Our target is a bacterial dihydrofolate reductase, the enzyme that reduces dihydrofolate to tetrahydrofolate. The site we care about spans helices and loops, with aromatic and aliphatic side chains lying among charged ones.

Here is the target: MTVKISLIAAVAENGVIGKDNWMPWHIKSEFQYFKNTTMGRPIVMGRKSFEALGKPLPGRQNIVVTRDRNYKAAGVIVTHSVEDGIGIARDIAKKEGLDEIFIGGGSEIYKLSLPDADRLYLTEIHLKPEGDTYFPPFDRGDWKEIKREFHPKKEGETADYTITVLERKLPKG

And here is our starting design, a 75-residue minibinder: MTVKEFLDSLSPEKRKELKEMVKDIMAFKADALGVDEPMGDAYFEMYDGFAAKLKSEGVSEENVPLVFYILEIEL

Predicted starting complex, target first:
């Protein structure tokens, strides 16, 4: 069984995913979408993204990638390259009969994993905020859009958003 | 009212009070992304209370997340 490598991100219209390690929006429905999409599957993230959470995401095997060889954190598997993080996540998925792992960011982790990605779960946030952290550029021509679903904002949510799912058209090497 | 104008208007005591609210909210962020609905609800309920407080003081809904963030990084 081949385990898919999937990136999941919320991305503003101008490509921003954050500013100073922060997302310039707050959308409860999108939090719920992230939870439901990733639940029960291994998730790989960078140390900064993990530390922004403060503790492991419940119900998922958390794999943290950091260059800090002395880094330790309770409840996670610490790795020192994206390749090792993905490898461990895929091994866990295989043992558990799962067909997918997730890459949850941040920006550098997305950039390093994108060449190997099979799917992109991209929520388009309908804003153009100032930011210093971006989702890596990629050629949309290499990807087939298999889902597009518009969601108007609810009371208390910052913006409308559109859920998209893209699958890579060509076999990766 | 801009985010800078709002933040600059805060007394040290009021700014500290808001930072404690942010700290309390942040303690539940991972649970909001988890399987435990009661603890996940706490994050959003507390955030909504914070947002309502800021809006009553003239902060627009679109600026609430930025105020939250600036106070978070001051922790």

The binder's second helix lies against target Phe31, Phe34 and Lys55, its third against His26, Lys28 and Phe31, and its fourth against Trp22 and Trp25. Nothing here is measured at the bench; every structure and every effect on binding is a computed prediction. All mutations are in the binder, and each variant builds on the running best.

## Variant 1: positions 29 and 40

We begin with Lys29 to Phe and Gly40 to Glu, at positions with no steady hold on the target. The pair makes for a far better predicted binder, and we carry both forward. Phe29 nestles against target Asn21, Phe31 and Leu53, while Glu40 forms a salt bridge with target Lys35. Burying nonpolar surface and pairing charges could both help, but we cannot divide the credit.

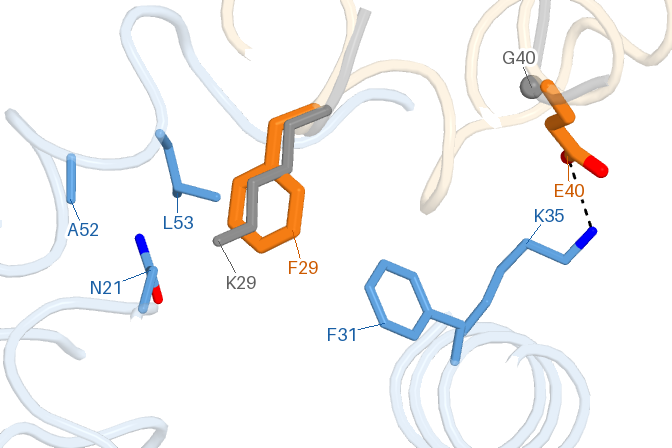
Lys29 to Phe and Gly40 to Glu near target Phe31, Lys35 and Leu53, with old side chains gray, new ones orange and target residues blue. Only one of the repeated predictions is pictured each time, with dashes for its possible hydrogen bonds; only those that persist from model to model count as bonds in the text.

## Variant 2: position 43

Next comes Tyr43 to Ile, in the third helix. The tyrosine hydrogen-bonds to target His26 and leans on Phe31. What this does to predicted binding is weaken it. Isoleucine still reaches Phe31 but loses His26, so a short, branched side chain may span this gap poorly.

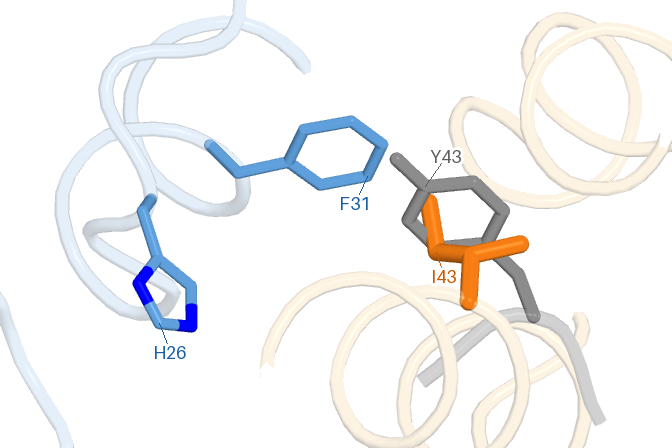
Tyr43 to Ile beside target His26 and Phe31.

## Variant 3: positions 29, 32 and 72

Now take Phe29 to Tyr, Ala32 to Lys and Glu72 to Asn. Phe29 and Ala32 both touch target Phe31, and Glu72 grazes target Trp22. Introduced together, these are a large setback for predicted binding. The binder cannot be placed reliably, so we have no new contacts to read. Perhaps polar groups are unwelcome around Phe31.

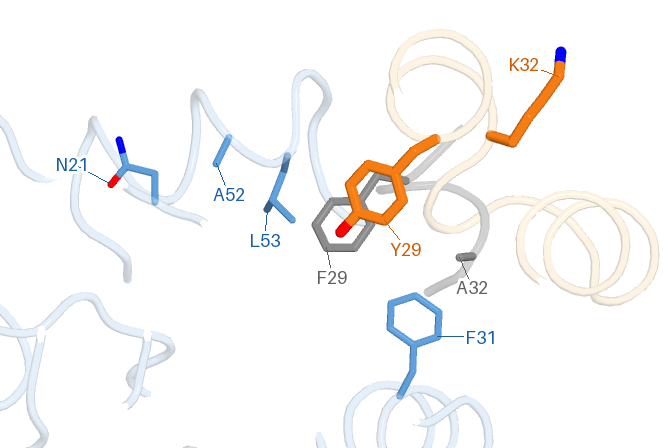
Phe29 to Tyr and Ala32 to Lys, with target Asn21, Phe31 and Leu53.

## Variant 4: positions 72 and 73

In the fourth helix we have Glu72 to Arg and Ile73 to Lys. Glu72 only brushes target Trp22, and Ile73 has no steady partner. This yields a binder expected to grip more firmly, and it becomes the running best. Arg72 rests on Trp22 and hydrogen-bonds to the backbone of target Asp20, while Lys73 forms a salt bridge with that aspartate. Positive charge plausibly suits this acidic spot.

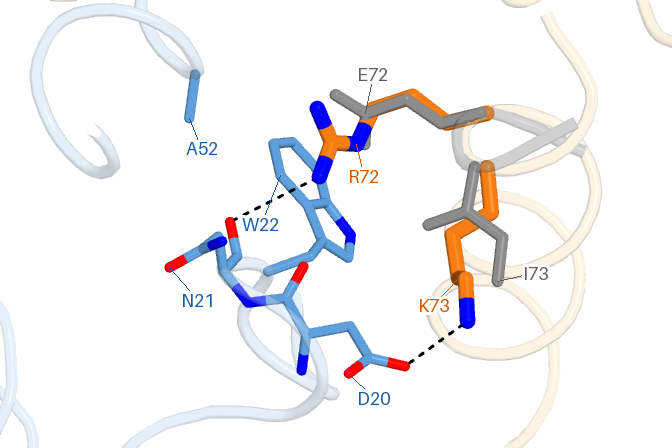
Glu72 to Arg and Ile73 to Lys near target Asp20 and Trp22.

## Variant 5: position 65

Pro65 to Asn replaces a ring that sits against target Trp25. It makes for a worse predicted binder. Asparagine keeps that contact and adds a hydrogen bond to the backbone of target Met23, but binder Glu61 fits less closely against target Gly156. The new bond may not repay the loss of proline's rigid, nonpolar ring.

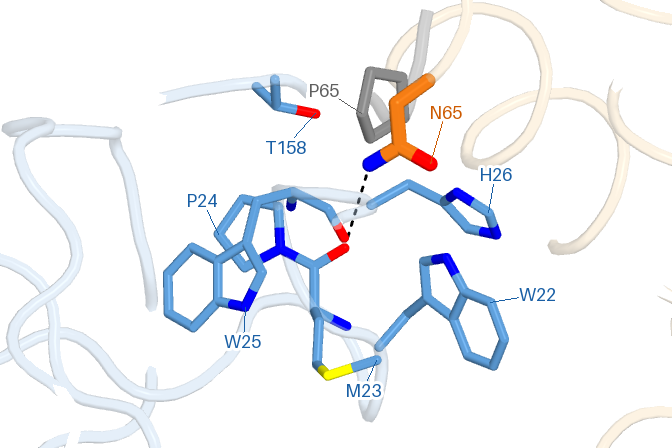
Pro65 to Asn beside target Met23, Pro24 and Trp25.

## Variant 6: positions 40 and 43

Consider Glu40 to Asp with Tyr43 to Phe. Glu40 pairs with target Lys35, and Tyr43 meets target His26 and Phe31. Their computed effect is to weaken binding greatly. Asp40 keeps the salt bridge, while Phe43 touches His26 without a hydrogen bond. Both Phe43 and binder Ala32 lose touch with Phe31, so small changes may have unsettled the fit.

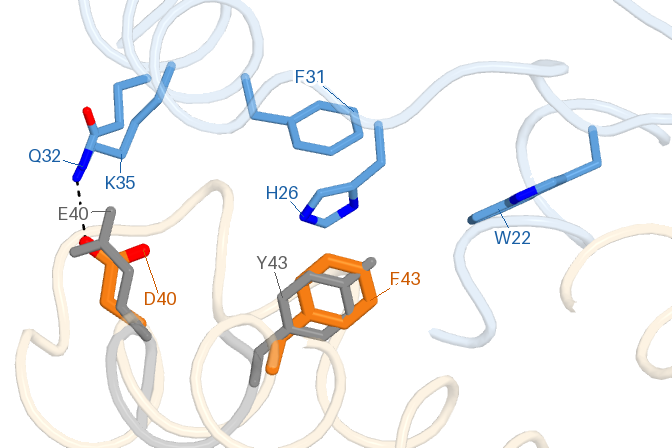
Glu40 to Asp and Tyr43 to Phe near target His26, Phe31 and Lys35.

## Variant 7: positions 31 and 40

Asp31 to Glu and Glu40 to Leu alter the residues paired with target Lys55 and Lys35, respectively. In this binder, they are a predicted setback. Glu31 merely skims target Pro58, and Leu40 lies against target Lys28, Phe31 and Gln32. Both original salt bridges go, and new ones from binder Glu37 and Asp41 apparently do not compensate.

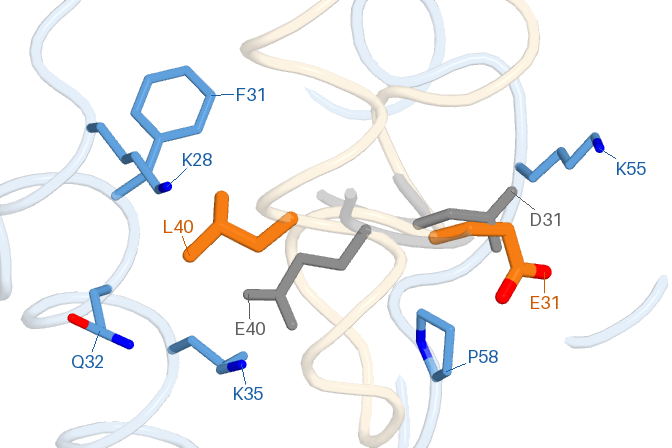
Asp31 to Glu and Glu40 to Leu, with target Phe31, Lys35 and Lys55.

## Variant 8: positions 34 and 69

Here we have Gly34 to Trp and Tyr69 to His. Gly34, in a loop, lightly touches target Lys35, Met39, Pro58 and Arg60, while Tyr69 contacts target Lys19, Asp20 and Trp22. The resulting binder is modelled to grip far less firmly. Trp34 reaches target Pro58 and Gly59, and His69 keeps a hydrogen bond to Asp20, so the contacts do not explain the drop.

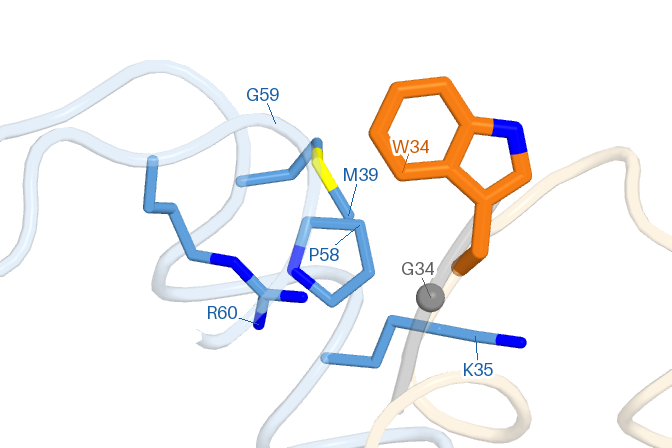
Gly34 to Trp beside target Lys35, Pro58 and Gly59.

## Variant 9: positions 65 and 72

Pro65 to Ser comes with Arg72 to Glu. The proline sits on target Trp25, and the arginine engages target Asp20 and Trp22. Against the target, this makes for a far worse predicted binder. Ser65 hydrogen-bonds to the backbone of target Pro24, but Glu72 loses Asp20 and hardly reaches Trp22. Giving up the ring and putting an acid near Asp20 may both cost something.

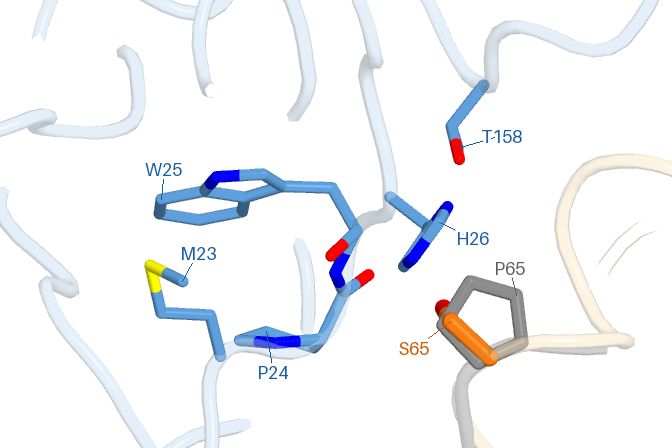
Pro65 to Ser near target Pro24 and Trp25.

## Variant 10: positions 27 and 43

Now Ala27 to Ser joins Tyr43 to Phe. Ala27 just grazes target Lys55, and Tyr43 hydrogen-bonds to target His26. What the pair does to modelled binding is weaken it. Ser27 finds no steady partner, and Phe43 retains only target Phe31. This again suggests that the tyrosine hydroxyl helps here, though neither phenylalanine variant isolates it.

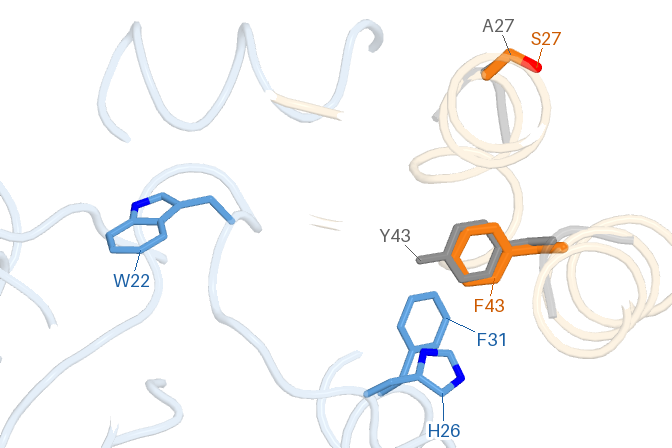
Ala27 to Ser and Tyr43 to Phe, with target His26 and Phe31.

## Variant 11: position 35

Val35 to Pro changes a loop residue that touches target Met39. Introduced into this binder, it is a predicted improvement, and we keep it. Proline contacts both Met39 and target Pro58, and binder Ala32 and Gly34 gain backbone hydrogen bonds to target Lys35. The ring probably holds the loop in a shape that fits.

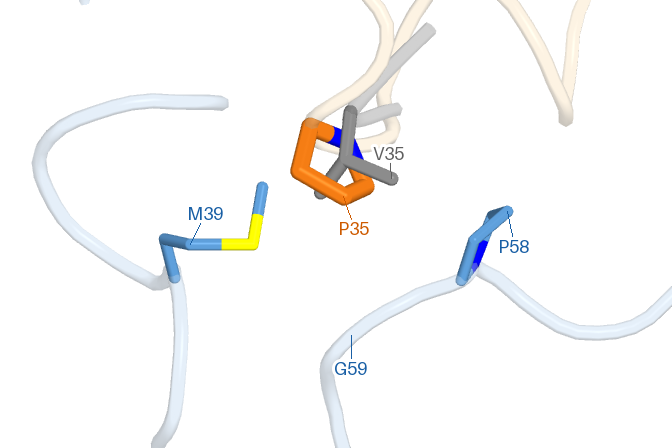
Val35 to Pro beside target Met39 and Pro58.

## Variant 12: positions 33, 47 and 73

Take Leu33 to Gln, Tyr47 to Gln and Lys73 to Arg. Leu33 sits among target Phe31, Phe34 and Leu57, Tyr47 on His26, and Lys73 against Asp20. They yield a binder predicted to hold far less firmly. Those contacts survive, and Gln33 even adds hydrogen bonds, but binder Pro35 loses its partners. A polar amide in a greasy pocket is one likely cost.

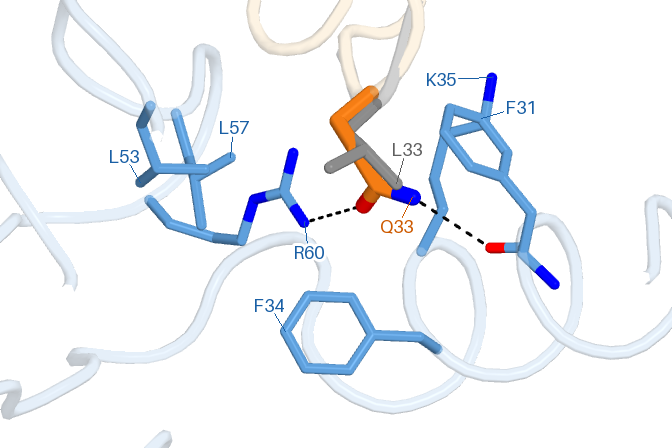
Leu33 to Gln among target Phe31, Phe34 and Leu57.

## Variant 13: positions 33 and 72

Leu33 to Glu changes the occupant of that same pocket, and Arg72 to Met changes a residue now touching only target Trp22. Together they make for a far worse computed binder. Met72 stays on Trp22, and Glu33 gains a salt bridge to target Arg60. Stripping water from a charge among hydrophobic residues probably costs more than that bridge returns.

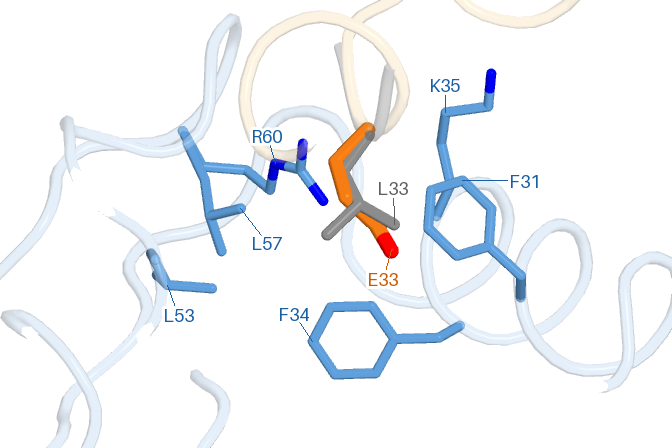
Leu33 to Glu with target Phe31, Phe34, Leu57 and Arg60.

## Variant 14: positions 44 and 61

Next are Phe44 to Tyr and Glu61 to Lys. Phe44 lies against target His26, Lys28 and Phe31, and Glu61 hydrogen-bonds to the backbone of target Gly156. Their predicted effect is to leave binding about as it is, so the running best stands. Tyr44 keeps the same neighbours, while Lys61 loses Gly156 and approaches the like charge of target Lys153. Both positions may be tolerant, unless opposing effects cancel.

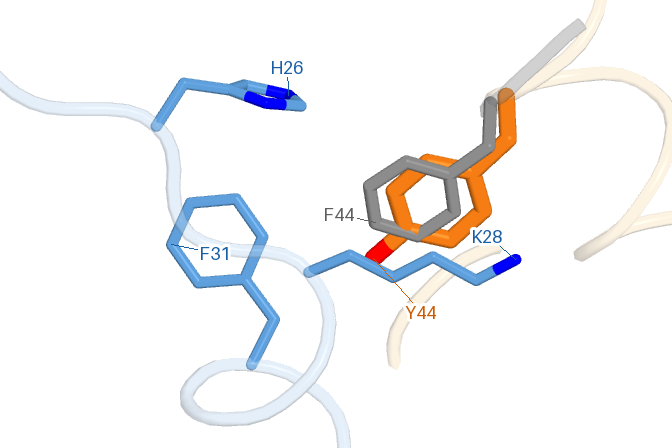
Phe44 to Tyr against target His26, Lys28 and Phe31.

## Variant 15: positions 33, 34 and 69

We turn to Leu33 to Val, Gly34 to Gln and Tyr69 to Phe. Leu33 fills its pocket, Gly34's backbone bonds to target Lys35, and Tyr69 hydrogen-bonds to target Asp20. In this binder, they are a large predicted setback. No dependable arrangement of the complex emerges, so we can only suspect that valine underfills the pocket or that the loop needs glycine.

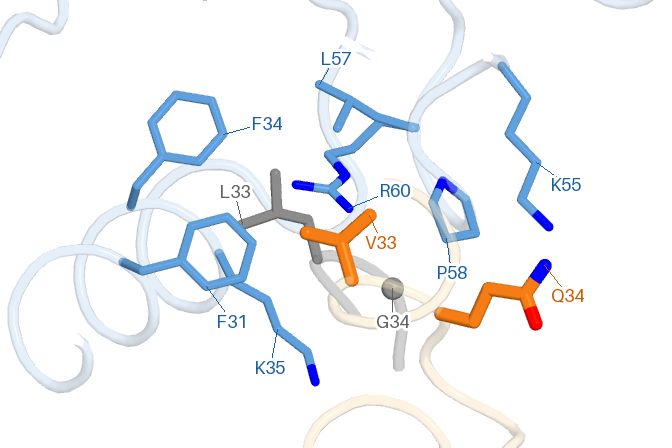
Leu33 to Val and Gly34 to Gln, with target Phe34, Lys35 and Leu57.

## Variant 16: positions 26, 69 and 72

Now come Met26 to Lys, Tyr69 to Ala and Arg72 to Met. Each old residue touches target Trp22, and Tyr69 also reaches Lys19 and Asp20. The resulting binder is expected to grip more firmly, and we keep all three. Each still meets Trp22, and Lys26 adds a hydrogen bond to the backbone of target Ala52. Ala69 gives up Lys19 and Asp20, and binder Tyr43 loses its bond to target His26. Perhaps an easier fit around Trp22 outweighs those losses.

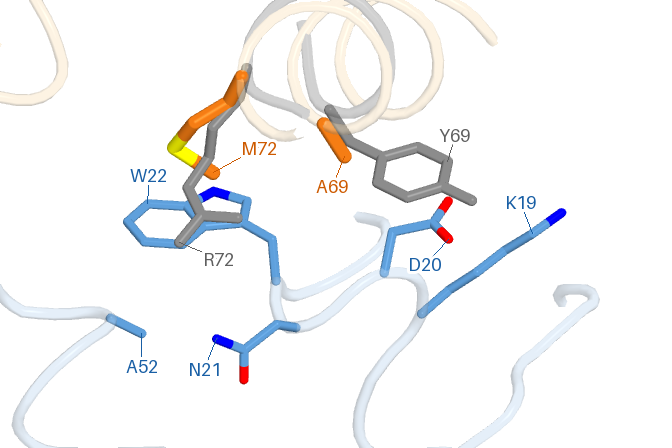
Tyr69 to Ala and Arg72 to Met near target Lys19, Asp20 and Trp22.

## Variant 17: positions 29 and 44

Consider Phe29 to Lys with Phe44 to Thr. Phe29 contacts target Trp22, Met23, Phe31 and Leu53, and Phe44 contacts His26, Lys28 and Phe31. What these do to predicted binding is weaken it sharply. Lys29 loses Met23, and Thr44 keeps only Lys28. Neither seems able to cover nonpolar surface as an aromatic ring does.

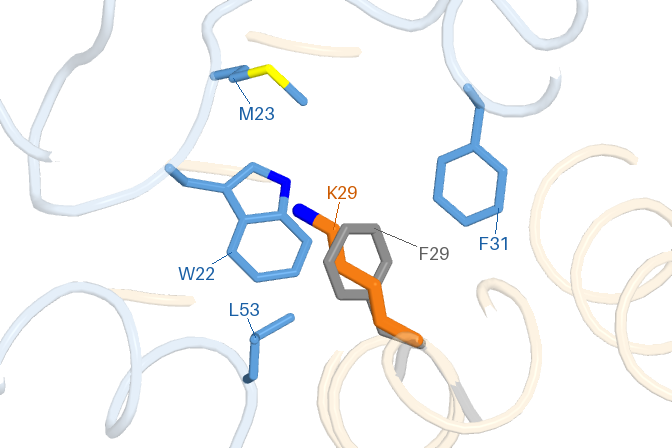
Phe29 to Lys among target Trp22, Met23, Phe31 and Leu53.

That leaves variant 16 as the best overall, predicted to bind far better than the start. It carries Lys26, Phe29, Pro35, Glu40, Ala69, Met72 and Lys73.

Here is its sequence: MTVKEFLDSLSPEKRKELKEMVKDIKAFFADALGPDEPMEDAYFEMYDGFAAKLKSEGVSEENVPLVFAILMKEL

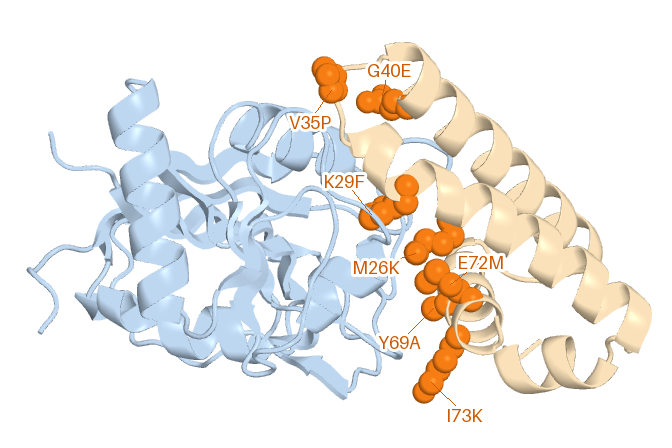
The whole final complex, with the target pale blue, the binder pale orange and side chains that differ from the start as orange spheres.

So what does this target want? The predictions favor a hydrophobic centre around target Phe31, supplied by binder Phe29, Leu33 and an aromatic ring at 44. They favor proline at binder positions 35 and 65, and tyrosine at 43, although that tyrosine's hydrogen bond is absent from the best design.

Around that centre, they favor binder Asp31 and Glu40 facing target Lys55 and Lys35, and binder Lys73 facing target Asp20. Beside target Trp22, the preferred combination is binder Lys26, Ala69 and Met72.

Most mutations come in groups, so the cautions are inferences. The predictions disfavor polar side chains at binder positions 33 and 65, lysine at 29, bulk at 34 and an acid at 72. Above all, they favor keeping a snug nonpolar fit over trading it for an extra hydrogen bond or salt bridge.